A tryptophan sits in a helical patch on a bacterial RNA-binding protein, with a tyrosine and a leucine just along the chain and charged residues on either side. That protein, possibly just one domain of it, is our target, and the binder is a 118-residue nanobody. All structures and binding effects here come from computed models of the complex, with nothing measured.

The target sequence: MDKIKDIVNDVMGDWAVKREGAGPEAPSAWLKKVLTKKELAHIRFNYFKKGVLGVWVDSSSWLYAFNLKKPDLLEKLRKVAGGIQDIRFRIGVTK

The starting nanobody: QVQLQESGGGLVQAGGSLRLSCAASGYTSSIGPMGWYRQAPGKEREFVAAILLDGITLYADSVKGRFTISRDNAKNTVYLQMNSLKPEDTAVYYCAATPRRRPDFIYWGQGTQVTVSS

Predicted starting complex, target first:
Amino acid sequence: MDKIKDIVNDVMGDWAVKREGAGPEAPSAWLKKVLTKKELAHIRFNYFKKGVLGVWVDSSSWLYAFNLKKPDLLEKLRKVAGGIQDIRFRIGVTK
Amino acid sequence: QVQLQESGGGLVQAGGSLRLSCAASGYTSSIGPMGWYRQAPGKEREFVAAILLDGITLYADSVKGRFTISRDNAKNTVYLQMNSLKPEDTAVYYCAATPRRRPDFIYWGQGTQVTVSS
Repeated sequence: MDKIKDIVNDVMGDWAVKREGAGPEAPSAWLKKVLTKKELAHIRFNYFKKGVLGVWVDSSSWLYAFNLKKPDLLEKLRKVAGGIQDIRFRIGVTK
Repeated sequence: QVQLQESGGGLVQAGGSLRLSCAASGYTSSIGPMGWYRQAPGKEREFVAAILLDGITLYADSVKGRFTISRDNAKNTVYLQMNSLKPEDTAVYYCAATPRRRPDFIYWGQGTQVTVSS
């Protein structure tokens, strides 16, 4: 778990710094720009690799809801951070 | 297979109200969340509202407080009550639903036109 997070953070940190011209922006900041507070309470960033944004979701009800919203979410995410090709939701701990 | 049929669209003056309906038919026991998208001319299709299986509702910021989504489970029908309509609400409104077995797939209705004149 920590090893995978470190690899993703290294790639995203370097990529985000080059794109933004400011300090590193973690992919979790992209989610905050496109989701409401209500929605953010039910998700946690997992990974970002090869254009795929992975996200933990805390219930099957929210999993289905986010998949229903996926076309809209992808469109909004692409405006915030280029290079996003897909978003994938999986049930897991969001803490 | 699931089929979605919208109704209730039309022409209304600004400040008016409309109620859209979306009836699901076919293999409806497989349906999870239902909701609405809309697409204005020259713009991309955008999320409007959804209702989850447990009754939780989600709204786009642009419609919150004016639109209300509800669901009649006995009729497999979702409703969108649209109040205080504005010209910028003019769009084709599409019903959408996510099946339980294939959550990355979306069933789409054919759309119903809503036109809000000033």

Residues are numbered sequentially along each chain, not by an antibody scheme. At the outset, the binder's CDR2 loop covers target Trp62, while CDR1 and CDR3 meet target Tyr64. In the binder's framework, Tyr37 and Phe47 lie against the target stretch from Leu68 to Asp72, and Glu44 forms a salt bridge with target Lys79. Each candidate mutates the best binder so far, the incumbent, and is compared with it.

Would Pro33Leu+Asp54His be a step backward for this binder? Yes, predicted binding worsens sharply. Pro33 in CDR1 rests on target Tyr64, and Asp54 in CDR2 only grazes target Ser61. With both replaced, no reliable binding arrangement emerges. Leucine may be too large for the proline's place, but the pair does not reveal which mutation is responsible.

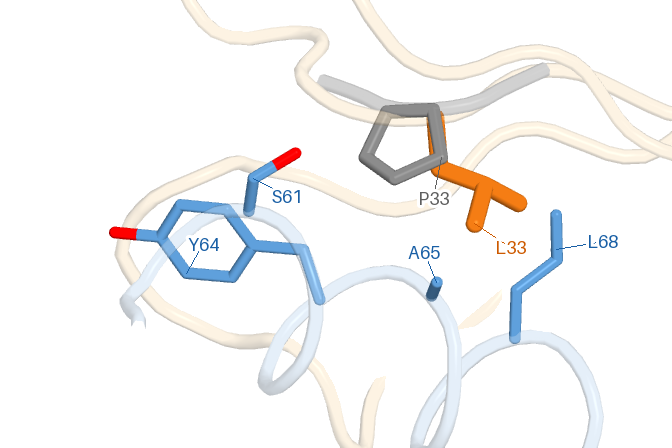
Pro33Leu overlaid on the earlier pose near target Tyr64, Ala65 and Leu68, with the old side chain gray, the new one orange and target residues blue. Each close-up shows one of several predicted models, with close polar atoms joined by dashes; a bond that most other predictions lack is treated as absent in the text.

What is the expected effect of Ile56Tyr? It is expected to diminish binding greatly. Ile56 in CDR2 leans on target Trp62, whereas the tyrosine variant has no dependable pose. Aromatic rings often pair well, but there may be no room for another beside this tryptophan.

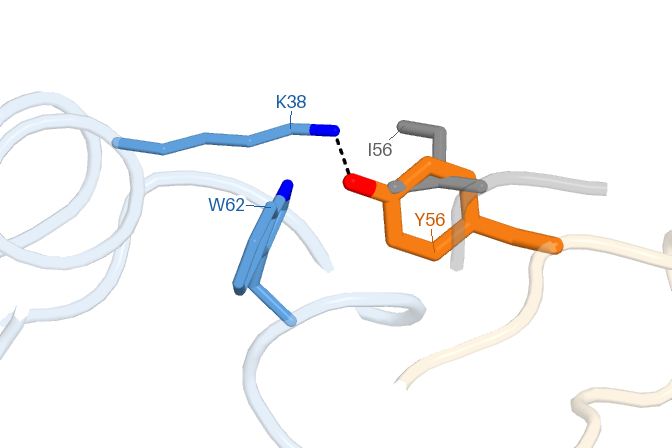
Ile56Tyr with target Lys38 and Trp62.

Suppose Ile106Thr were introduced. What would happen to binding? It would probably weaken a great deal. Ile106 in CDR3 packs against target Leu68 and Pro71, while threonine only brushes Leu68. The binder's Leu52 also loses touch with target Trp62. A smaller, more polar side chain seems a poor cover for this greasy spot.

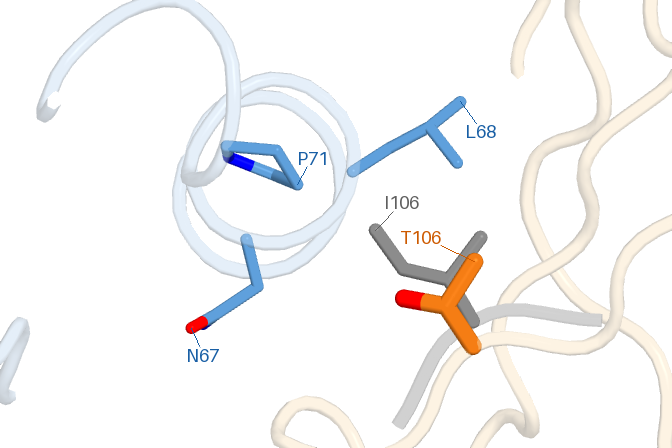
Ile106Thr with target Asn67, Leu68 and Pro71.

Is binding diminished in the Leu52Lys variant? Yes, severely, according to the prediction. Leu52 in CDR2 sits against target Trp62 and Ala65, and with lysine the model finds no convincing complex. Burying a charge against these nonpolar side chains is probably too costly.

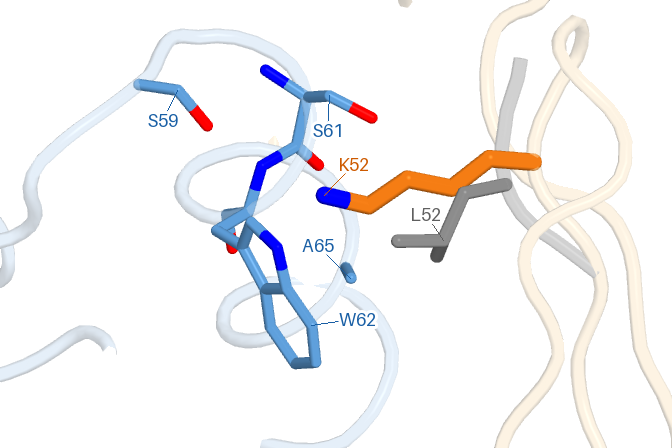
Leu52Lys overlaid on the earlier pose, with target Ser61, Trp62 and Ala65.

Would Leu52Met+Arg101Asn set the binder back? No, it is a predicted step forward, and this candidate becomes the incumbent. Methionine keeps the contacts with target Trp62 and Ala65 and also reaches Ser61. Position 101 in CDR3 makes no lasting contact as either residue.

Elsewhere, the binder's Pro33 gains target Leu68, its Pro103 trades packing on target Asn67 for a backbone hydrogen bond, and its Arg100 loses a backbone hydrogen bond to target Tyr64. A flexible, uncharged methionine may fit the surface better, though the gain belongs to the pair.

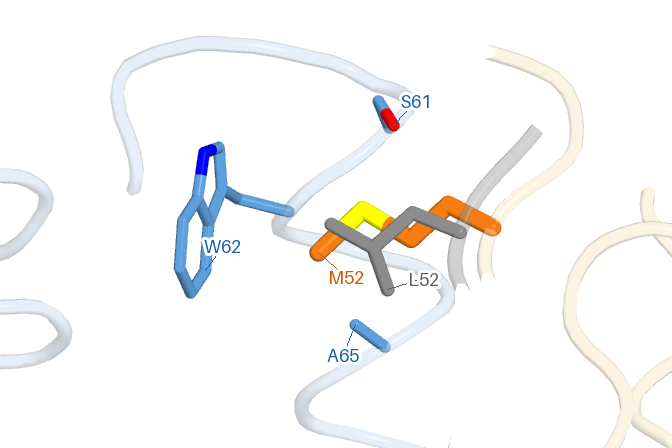
Leu52Met with target Ser61, Trp62 and Ala65.

In short, what should we expect from Pro33Met? Much weaker binding is expected. The incumbent's proline nestles among target Tyr64, Ala65 and Leu68, and methionine leaves the complex without a trustworthy pose. Being hydrophobic is apparently not enough here: a long side chain may simply not fit.

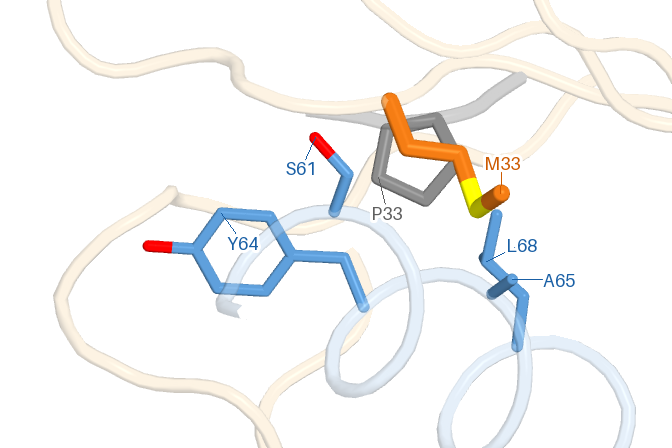
Pro33Met with target Tyr64, Ala65 and Leu68.

Suppose the binder carried Asp104Pro. How would it fare? Probably with little change in predicted binding, so the incumbent stays. Asp104 in CDR3 hardly meets target Asn67, while proline packs against it. The binder's Thr98 picks up target Leu68, but its Pro103 loses the hydrogen bond to Asn67. These changes may roughly cancel.

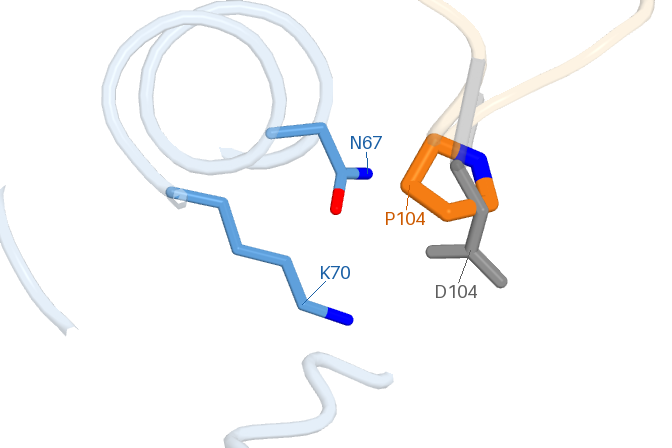
Asp104Pro with target Asn67 and Lys70.

Is binding diminished with Pro33Lys+Ile56Trp? Yes, the model has it greatly diminished. Pro33 has its three-sided seat on target Tyr64, Ala65 and Leu68, and Ile56 by now only skims target Lys38 and Trp62. The double mutant cannot be placed with confidence. Either mutation could suffice, since a long residue at 33 and an aromatic one at 56 have each fared badly alone.

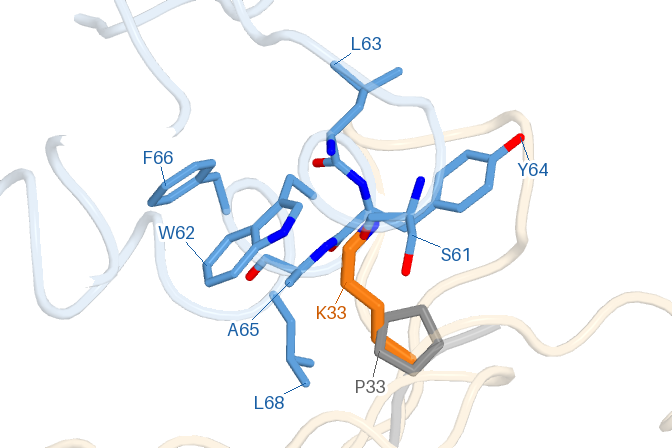
Pro33Lys overlaid on the earlier pose, with target residues including Tyr64, Ala65 and Leu68.

Would Met52Asp be a step backward? Yes, a long one in predicted binding. Methionine's packing on target Ser61, Trp62 and Ala65 gives way to an uncertain pose. Both signs of charge have now done poorly here, which suggests that this surface needs a nonpolar partner.

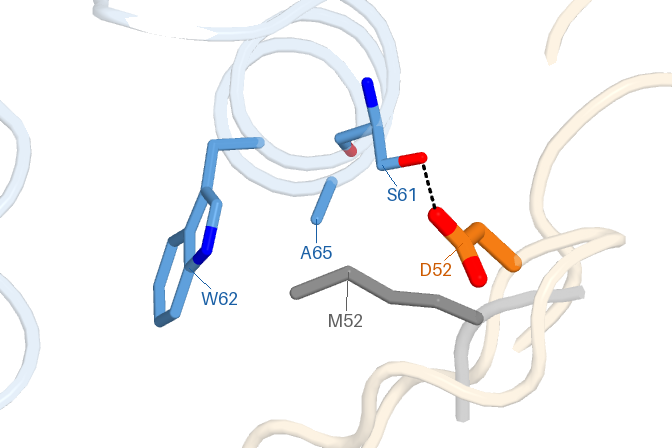
Met52Asp with target Ser61, Trp62 and Ala65.

What is Ile56Thr expected to do? It is expected to enhance binding, and it joins the incumbent. Like isoleucine, threonine makes only glancing contact with target Lys38 and Trp62, while the binder's Thr98 gains packing on target Leu68. The local contacts do not explain the improvement. Perhaps a small, polar residue is more comfortable at this edge of the interface.

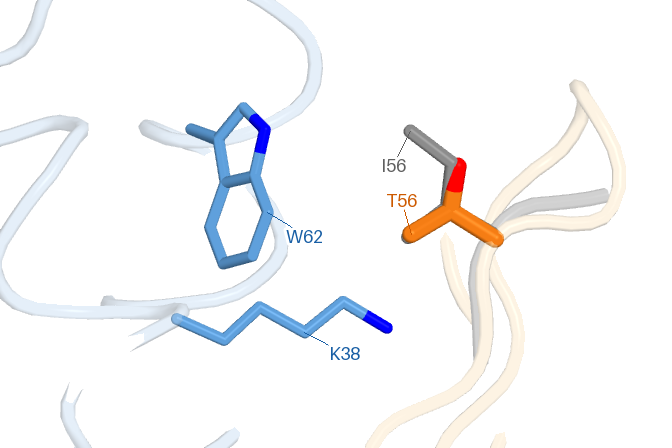
Ile56Thr with target Lys38 and Trp62.

Suppose we make Leu58Phe. What becomes of binding? It would likely weaken drastically. The binder's Leu58, at the end of CDR2, packs on target Lys38 and Trp62, and phenylalanine yields no credible arrangement. Its broad, rigid ring may overfill a space that suits leucine.

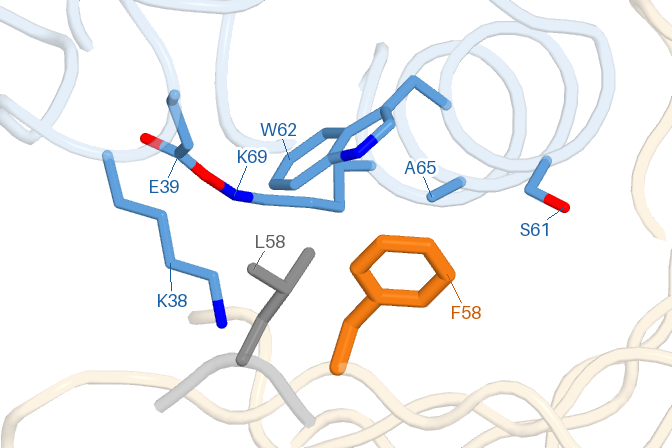
Leu58Phe with target Lys38, Trp62, Ala65 and Lys69.

Is binding diminished in the Thr57Ile variant? Yes, predicted binding falls steeply. Yet this CDR2 position keeps its backbone hydrogen bond to target Lys38, and the binder's Arg100 even regains its bond to target Tyr64. The contacts leave the loss unexplained. One possibility is that threonine's hydroxyl helps the loop itself.

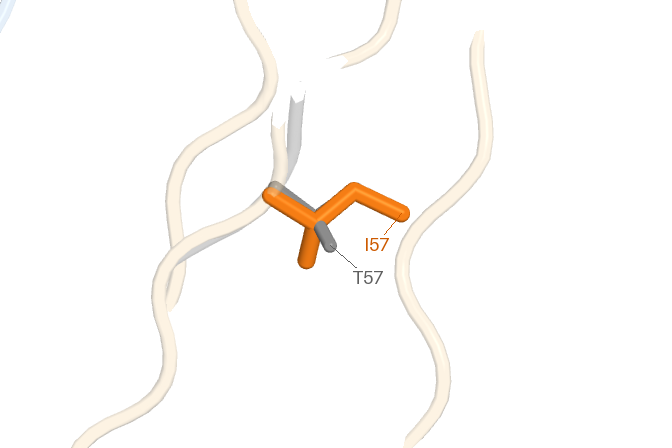
Thr57Ile, with no target residue close enough to be drawn.

Would Leu58Asp be a step backward? Yes, modelled binding is far worse. In place of leucine's packing on target Lys38 and Trp62, aspartate forms a salt bridge with target Lys69 but also sits near the like charge of target Glu39.

The effects spread: the binder's Pro33 loses target Ala65, its Tyr37 loses a hydrogen bond to the target Lys69 backbone, and its Phe47 loses a backbone hydrogen bond to target Asp72. The salt bridge apparently cannot pay for the repulsion and the loosened fit.

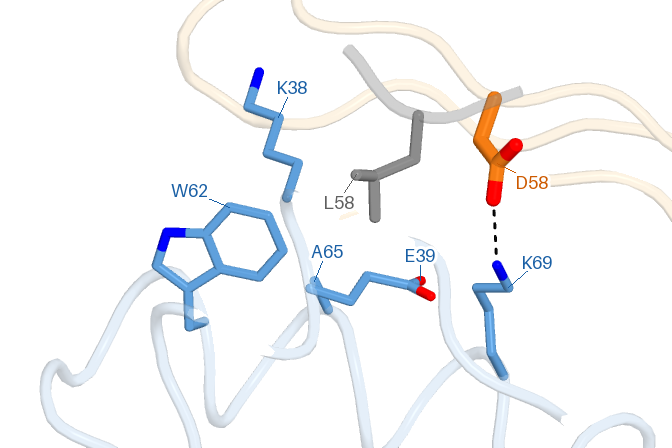
Leu58Asp with target Lys38, Glu39, Trp62 and Lys69.

Briefly, what is the expected effect of Thr98Val? Binding is expected to improve, and the mutation is carried forward. Thr98 in CDR3 packs on target Leu68, and valine keeps that contact while adding Tyr64. The two side chains have nearly the same shape, with a methyl replacing the hydroxyl, so the gain plausibly comes from offering a nonpolar face to a nonpolar patch.

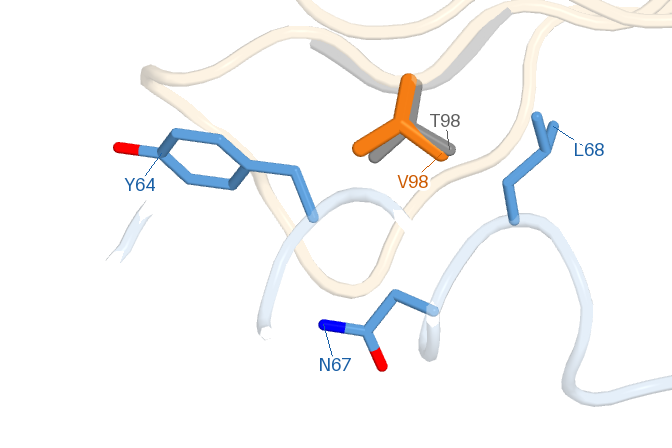
Thr98Val with target Tyr64, Asn67 and Leu68.

Suppose Gly35Leu+Leu58Tyr were introduced. What would follow? Binding would probably be much weaker. Gly35 in CDR1 lies just within reach of target Leu68, and Leu58 rests on target Lys38 and Trp62. With both enlarged, the model settles on no firm pose. Tyrosine may crowd the site as phenylalanine seems to, so the effect of Gly35Leu alone remains unknown.

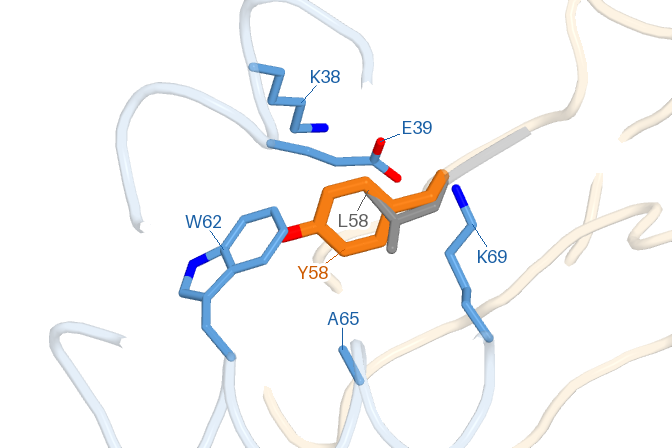
Leu58Tyr overlaid on the earlier pose, with target Lys38, Glu39, Trp62 and Lys69.

Is binding diminished by Pro33Val+Leu58Ile? No, it is predicted to be about the same, and the incumbent holds. Valine retains proline's contacts with target Tyr64, Ala65 and Leu68, while isoleucine keeps target Trp62 but lets go of Lys38. Both are nonpolar and close in size to what they replace, which may be why the pair is tolerated.

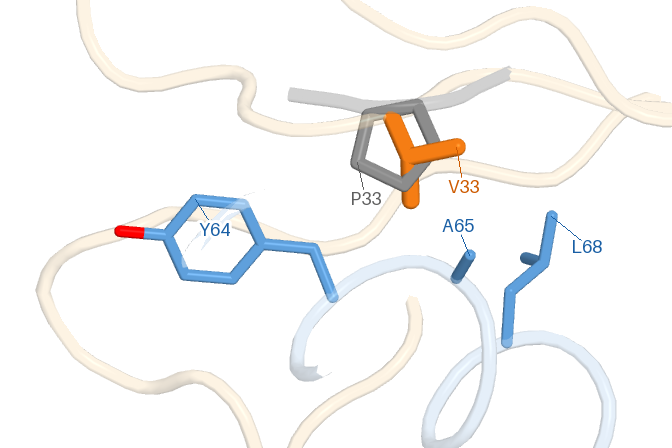
Pro33Val with target Tyr64, Ala65 and Leu68.

Would Pro33Val+Phe105Tyr be a step backward? No, in the prediction it is more like standing still, and neither mutation is kept. Valine again packs on target Tyr64, Ala65 and Leu68, and position 105 in CDR3 has no persistent target contact with either ring. Position 33 seems to need compactness more than proline itself.

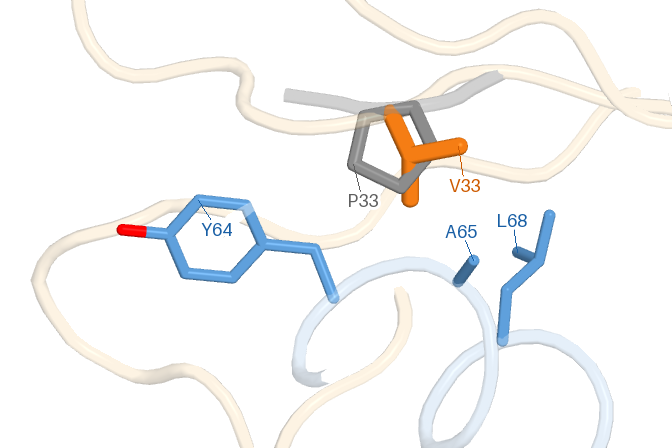
Pro33Val with target Tyr64, Ala65 and Leu68.

What is the expected effect of Arg100Met? Essentially none is expected, so the incumbent remains. Arginine and methionine both lie against target Tyr64 from this CDR3 position. The contact probably relies on the length of the side chain, with little help from the charge.

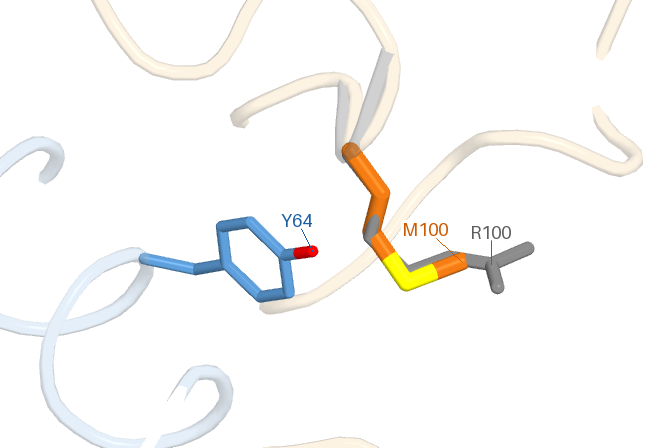
Arg100Met with target Tyr64.

The best design overall carries Leu52Met+Ile56Thr+Thr98Val+Arg101Asn. It is predicted to bind far better than the starting nanobody, and its interface is modelled with confidence.

Its sequence: QVQLQESGGGLVQAGGSLRLSCAASGYTSSIGPMGWYRQAPGKEREFVAAIMLDGTTLYADSVKGRFTISRDNAKNTVYLQMNSLKPEDTAVYYCAAVPRNRPDFIYWGQGTQVTVSS

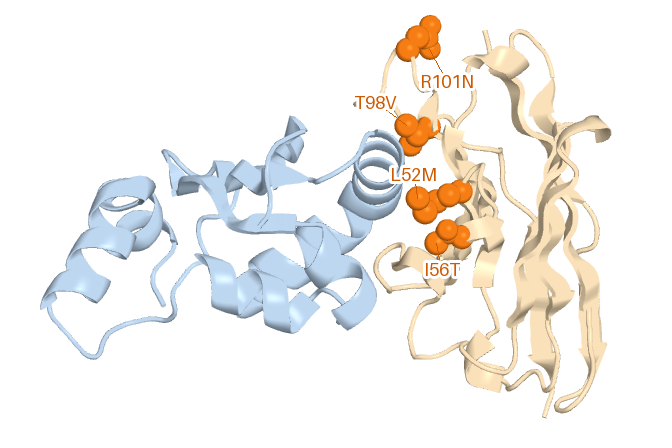
The whole final complex, with the target pale blue, the binder pale orange and the side chains that differ from the start as orange spheres.

What, then, does this target want from a binder? The predictions favor closely fitted nonpolar side chains over its Trp62, Tyr64, Ala65, Leu68 and Pro71. On the binder, that means compact proline or valine at 33, methionine or leucine at 52, leucine or perhaps isoleucine at 58, valine at 98 and isoleucine at 106. Threonine is favored at both 56 and 57, while 100 accepts arginine or methionine against target Tyr64.

The binder's Tyr37, Phe47, Glu44 and Pro103 complete the modelled interface with hydrogen bonds, packing and a salt bridge, though none is varied here. The predictions argue against long side chains at 33, charges at 52, aromatic rings at 56 or 58, aspartate at 58, isoleucine at 57 and threonine at 106. Around this tryptophan and tyrosine, they favor small refinements of shape and polarity over added bulk or charge.